The target is a sensory transduction regulator from the TACK group.

Target sequence: MGLDEVEEILEEEGIDYRRVERAVITSFREGEVSYMLVILSDEEMTFIVGKTEPPLLADEELAKELLEENFKMNFASYQLGEDGEVLVTSFVRNKCIKQSFRRNFYATLSFLRKLGERIAS

Starting minibinder sequence: SKRDKAVMSQLNNLEKVLDELSGGLSPEDKKKMRDAIKEAKKLHKKGDPADVEKILKLLLEIAAIVSKNGFPSAIIHAIATIMVLIAPPN

Modelled complex:
């Protein structure tokens, strides 16, 4: 099962998480900003979706900047919720979790941390 | 709140897509999925923080049905997005 391999990797990395049925939820607090990530699989794909708390709400100018940043990003991308909240999303195929999940997870967290820098400044 | 309204909008969109794709489901799975999304919307509208874990589990019940029946992976992504928006920080 894809999430069993995800759990093994998170344990190897020393990352606390909780399993809720077919989802893995993890969070980090770094200063004034927390990062929440949900990892959810179907039969073929595992998705990683992350947000900051407090949320970063994009106006038109920031949304354009983030869209331009997506062109330069690897293994993760910015996404806007309907209220303008900025999310970071990534995915891996289940058969590639051992090779690629760690890369995509840390890419997602790296881009979340960049959002955290905007919030903290 | 803006997030609460955005979440409700996404739940409504999810419900609509699930209804459009439900034709091939067993009567049991169709009922489970329909009941789960309606209850998730009801609990979210009520807004009681004590119900958040229940909402997550209802969404995961839907995820199990859609995965078993080969629905597009975009639906799992949408479910994960709703979950990340409502889950409390540790």
């Amino acid at each position: 099962m894809g999430l069993d391999e995800v759990e093994e990797i998170l344990e190897e990395e020393g990352i606390d998480y909780r399993r809720v049925e077919r989802a893995v939820i993890t969070s980090f607090r770094e200063g004034e900003v927390s990062y929440m990530l949900v990892i959810l699989s179907d039969e073929e794909m595992t998705f990683i979706v992350g947000k900051t708390e407090p949320p970063l709400l994009a106006d038109e100018e920031l949304a354009k900047e983030l869209l331009e940043e997506n062109f330069k990003m690897n293994f993760a991308s910015y996404q806007l919720g309907e209220d303008g909240e900025v999310l970071v999303t990534s995915f891996v195929r289940n058969k590639c979790i051992k090779q690629s999940f760690r890369r995509n997870f840390y890419a997602t967290l790296s881009f979340l941390r960049k959002l955290g820098e905007r919030i903290a400044s | 709140s803006k997030r609460d309204k955005a979440v409700m909008s996404q739940l409504n969109n999810l419900e609509k897509v699930l209804d459009e794709l439900s034709g091939g489901l067993s009567p049991e799975d169709k009922k489970k999925m329909r009941d789960a999304i309606k209850e998730a919307k009801k609990l979210h509208k009520k807004g009681d923080p004590a119900d958040v874990e229940k909402i997550l589990k209802l969404l995961l019940e839907i995820a199990a049905i859609v995965s078993k029946n080969g629905f597009p992976s975009a639906i799992i992504h949408a479910i994960a997005t709703i979950m990340v928006l409502i889950a409390p920080p540790n």

All structures here are modelled, and all effects on binding are predicted from them rather than measured.

The first mutant changes a binder loop with P88→D, and the result is a large predicted loss. Proline only grazes target M36, and with aspartate the binder can no longer be placed reliably. The loop may need proline's rigidity or tolerate a charge poorly.

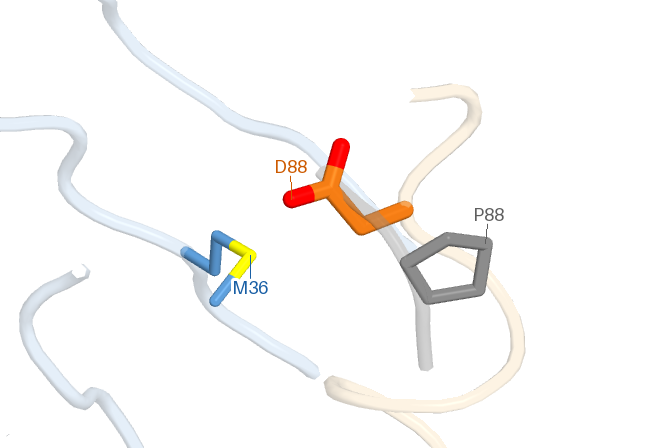
P88→D near target M36, with the old side chain gray, the new one orange and target residues blue. The close-ups each come from a single predicted structure, whose polar contacts are dashed; the text counts only contacts that most of the models share.

V84→A, in the binder's fourth helix, comes out far behind in the prediction. Valine rests against target strand residues M36, L37, V38, V49, G50 and K51, whereas alanine keeps only M36, probably leaving this largely hydrophobic patch underfilled. Binder S67 also loses its hydrogen bonds to target R22 and E43.

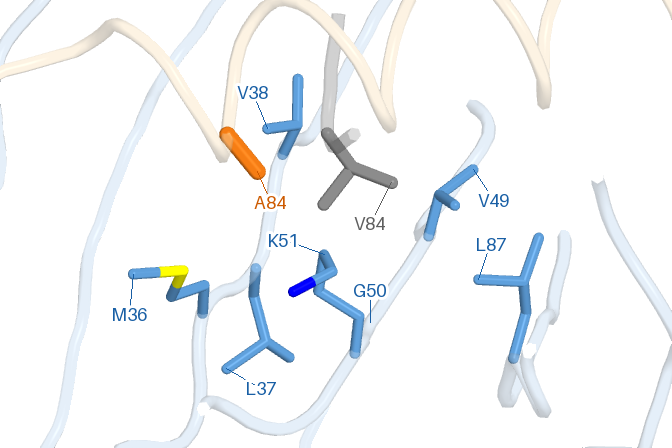
V84→A among target M36, L37, V38, V49, G50 and K51.

Combining A80→I and V84→I makes the binder much less likely to bind, by the model. The original alanine lies against target L40, a helical turn from the valine, and the mutant has no dependable binding position. Crowding is plausible, but neither change can be blamed alone.

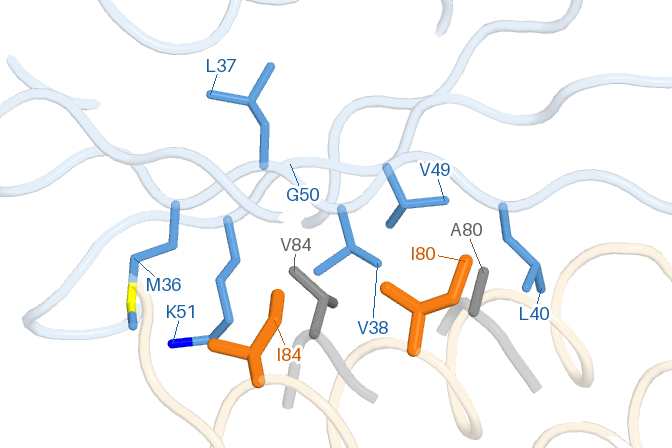
A80→I and V84→I with target M36, V38, L40 and V49.

H77→W with P89→W brings a large predicted loss. Binder W89 spreads over target S27, S34, Y35, M36, K51 and E53, where proline makes little contact. Binder W77 keeps target F47 and reaches F91, but gives up histidine's hydrogen bonds to Q79 and T89. Extra surface may not repay those lost polar contacts.

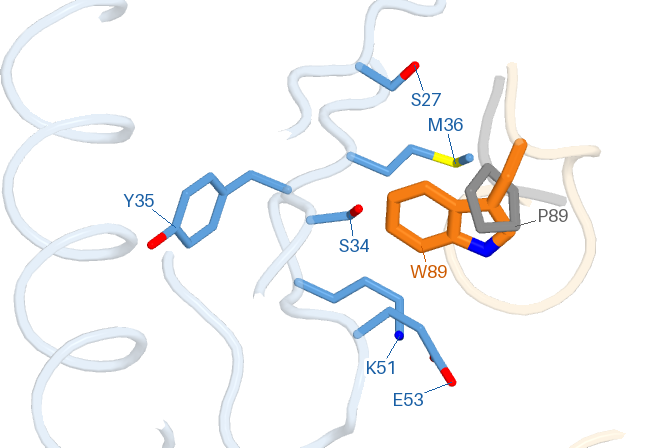
P89→W beside target S27, S34, Y35, M36, K51 and E53.

The mutant carrying E53→Q and A87→R is predicted to bind much more weakly. Binder E53 loses its salt bridge to target R18, while the new arginine, though touching target I25 and M36, brings positive charge close to R18. Both changes plausibly worsen the electrostatics there. Binder R3 also loses its bridge to target E85.

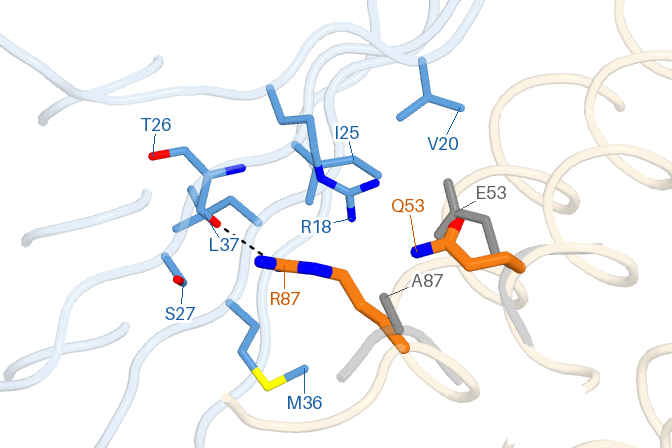
E53→Q and A87→R around target R18, I25 and M36.

R3→H, in the binder's first helix, leaves the prediction about level, so the starting sequence remains the working design. Arginine forms salt bridges with target E53 and E85, while histidine merely brushes D83 and E85. Relief from repulsion by nearby target K51 may offset the lost bridges.

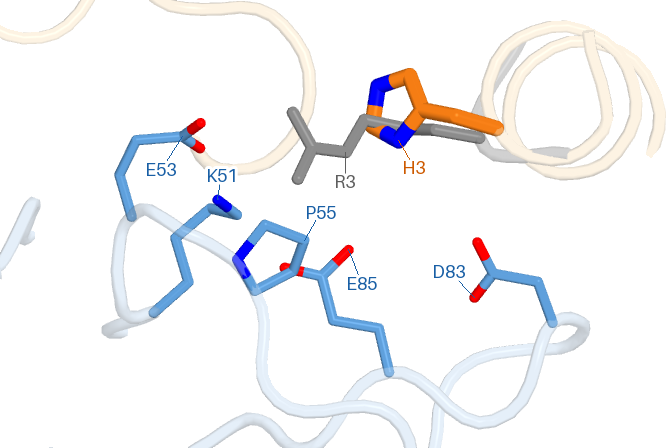
R3→H near target K51, E53, D83 and E85.

With L56→I, in the binder's third helix, predicted binding hardly moves, and the change is not kept. Leucine skims target R18 and I25, and isoleucine skims V20, suggesting that neither contributes much.

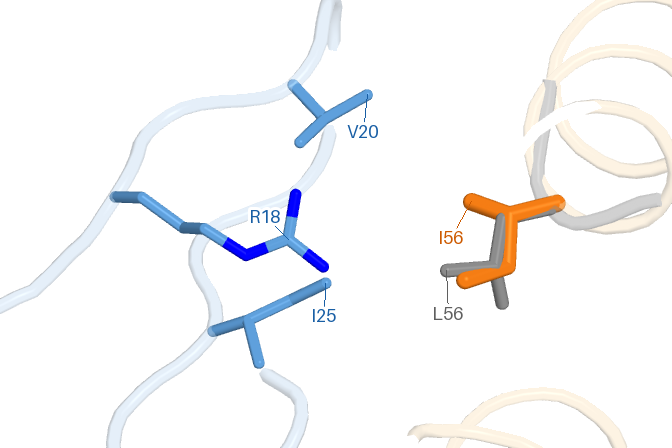
L56→I with target R18, V20 and I25.

Q10→V together with A80→K falls far behind in the prediction. Binder Q10 originally meets target E82 and A80 meets target L40, but the mutant yields no trustworthy complex. A long, charged lysine seems ill suited to alanine's hydrophobic spot, although its effect is not isolated.

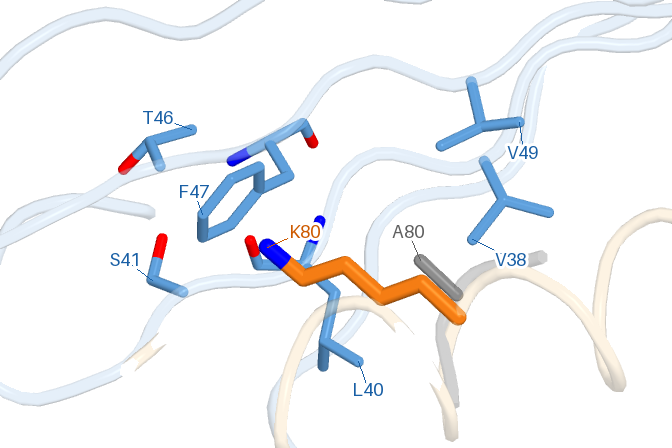
A80→K laid onto the working design's pose, near target V38, L40, F47 and V49.

A large predicted loss follows I76→K in the binder's fourth helix. Isoleucine contacts target L40, D42 and F47. Lysine adds a salt bridge to D42 but lets go of L40, and binder S67 loses contacts with target R22 and D42. The ion pair apparently cannot replace the hydrophobic fit.

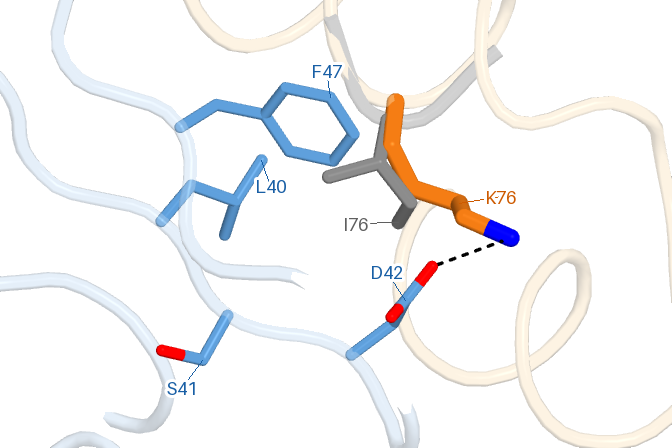
I76→K among target L40, S41, D42 and F47.

Pairing L60→Y with A87→Q makes little predicted difference, and the working design stands. Binder L60 lies along target V20, E21, R22 and A23, while tyrosine trades V20 and A23 for M1 and L40. Binder Q87 leaves target M36 to touch I25 and hydrogen-bond with R18. The changes could each be neutral, or could cancel.

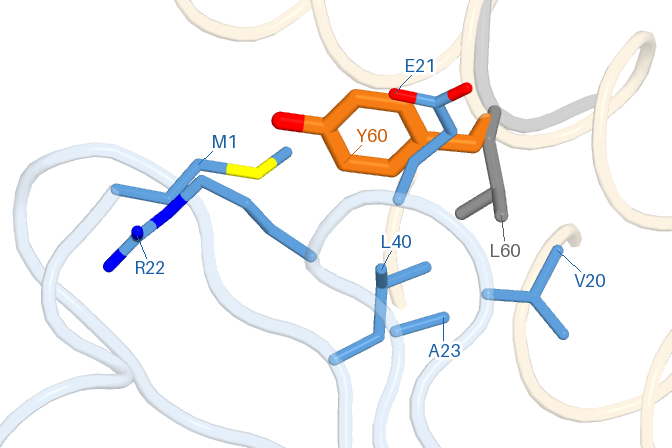
L60→Y with target M1, V20, E21, R22, A23 and L40.

L60→H alone is predicted to bind far more weakly. Histidine keeps target E21 and R22 and hydrogen-bonds to the R22 backbone, but loses V20 and A23. Unlike tyrosine, it finds no replacement hydrophobic partners, which may explain the loss.

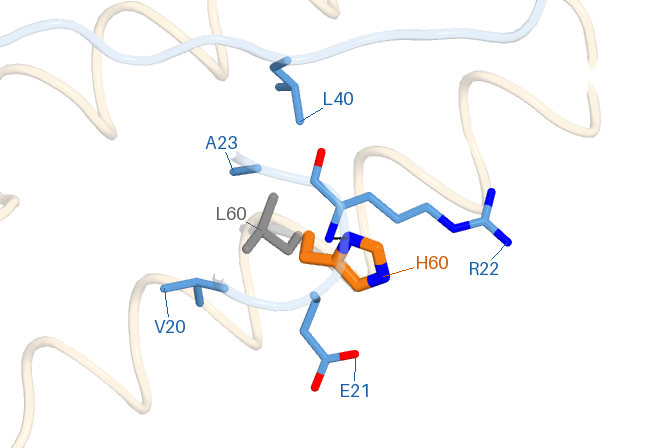
L60→H beside target V20, E21, R22 and A23.

K2→R with A64→G comes out ahead in the prediction and becomes the working design. Binder position 2 only grazes target D83, as well as L57 once it is arginine, and position 64 stays marginal to target R22. Elsewhere, binder V84 and L85 gain backbone hydrogen bonds to target K51, and L85 meets target L87. The binder may settle differently, but the changed residues' own contacts do not explain the gain.

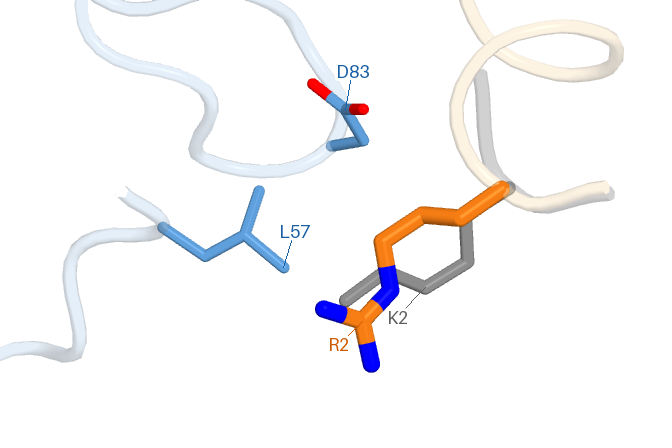
K2→R near target L57 and D83.

Adding L56→F and A63→M to this new working design gives a large predicted loss. Both binder positions move from glancing to fuller contact, F56 with target I25 and M63 with target R22 and L40. However, binder E53 loses its salt bridge to target R18, H77 its packing against target T89, and V84 its backbone hydrogen bond to target K51. Added bulk may shift the binder off these contacts.

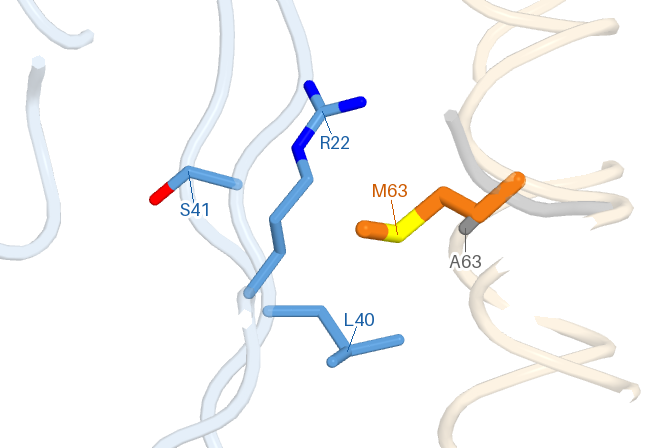
A63→M with target R22, L40 and S41.

By the model, A63→W plus L85→D is much less likely to bind. Tryptophan goes beyond alanine's faint contacts to meet target L40 and F47 and hydrogen-bond to the S41 backbone. Aspartate gives up target L87 and forms a salt bridge with K51, but sits close to target E53 and E85, which lose their bridges to binder R3. Repulsion in this acidic neighbourhood may contribute.

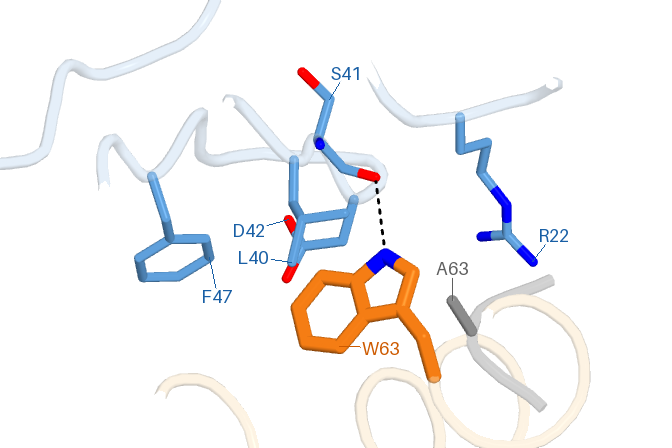
A63→W among target R22, L40, S41, D42 and F47.

The binder loop change A87→L yields a predicted gain and joins the working design. Leucine retains alanine's contact with target M36 and its backbone hydrogen bond to target K51, and also reaches I25. It probably helps by covering more hydrophobic surface without bringing a charge near target R18.

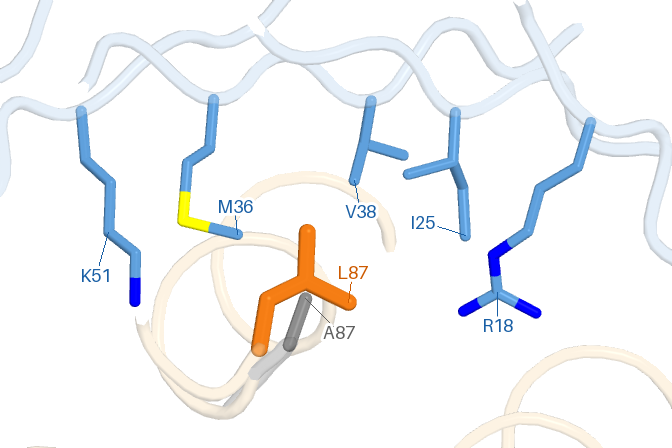
A87→L with target R18, I25, M36, V38 and K51.

A80→R lands far behind the working design in the prediction. Binder A80 fits against target L40, and with arginine no reliable arrangement emerges. This single change, consistent with the earlier isoleucine and lysine mutants, suggests there is room only for a small side chain.

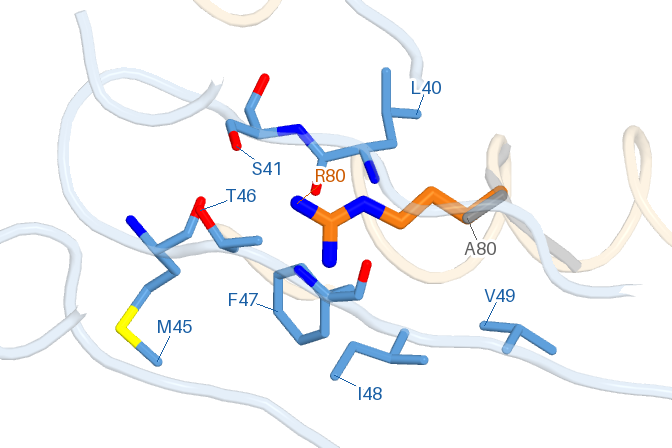
A80→R laid onto the working design's pose, near target L40, M45, F47 and V49.

M83→L is roughly a tie in the prediction and is not carried forward. Both binder side chains rest on target V38, so either hydrophobic residue seems adequate.

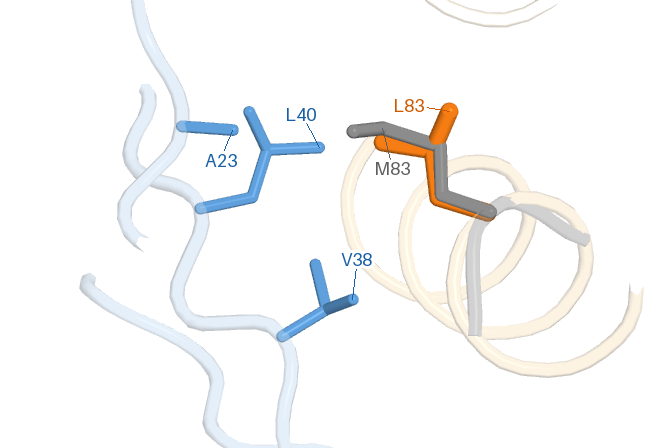
M83→L beside target A23, V38 and L40.

The best design overall carries K2→R, A64→G and A87→L, and is predicted to bind more tightly than the start, with a confidently modelled interface.

Final sequence: SRRDKAVMSQLNNLEKVLDELSGGLSPEDKKKMRDAIKEAKKLHKKGDPADVEKILKLLLEIAGIVSKNGFPSAIIHAIATIMVLILPPN

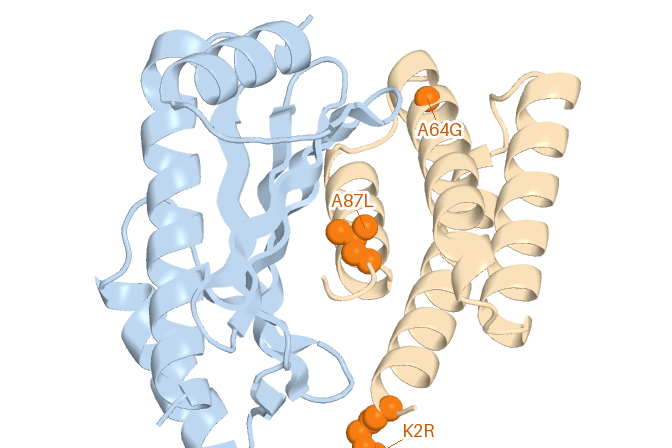
The final complex, with the target pale blue, the binder pale orange and the changes K2→R, A64→G and A87→L as orange spheres.

The predictions favor a binder whose fourth helix fits closely against the target's strands. That means hydrophobic I76 against target L40 and F47, a small A80 against L40, and V84 filling the patch around target V38 and V49. Binder H77 supplies hydrogen bonds to target Q79 and T89, and position 83 accepts methionine or leucine. Around this core, the model prefers leucine at binder position 87, over target I25 and M36, and a side chain at 60 that maintains hydrophobic contact. The favored design also keeps binder E53 paired with target R18, backbone hydrogen bonds to target K51, and binder R2 and G64, whose benefit is seen only as a pair.

The predictions argue against enlarging binder A80, shrinking V84, or placing lysine at 76, histidine at 60 or aspartate at 88. Less certainly, because the evidence comes from paired changes, they discourage bulk at binder positions 63 and 77, positive charge beside target R18, and negative charge beside target E53 and E85.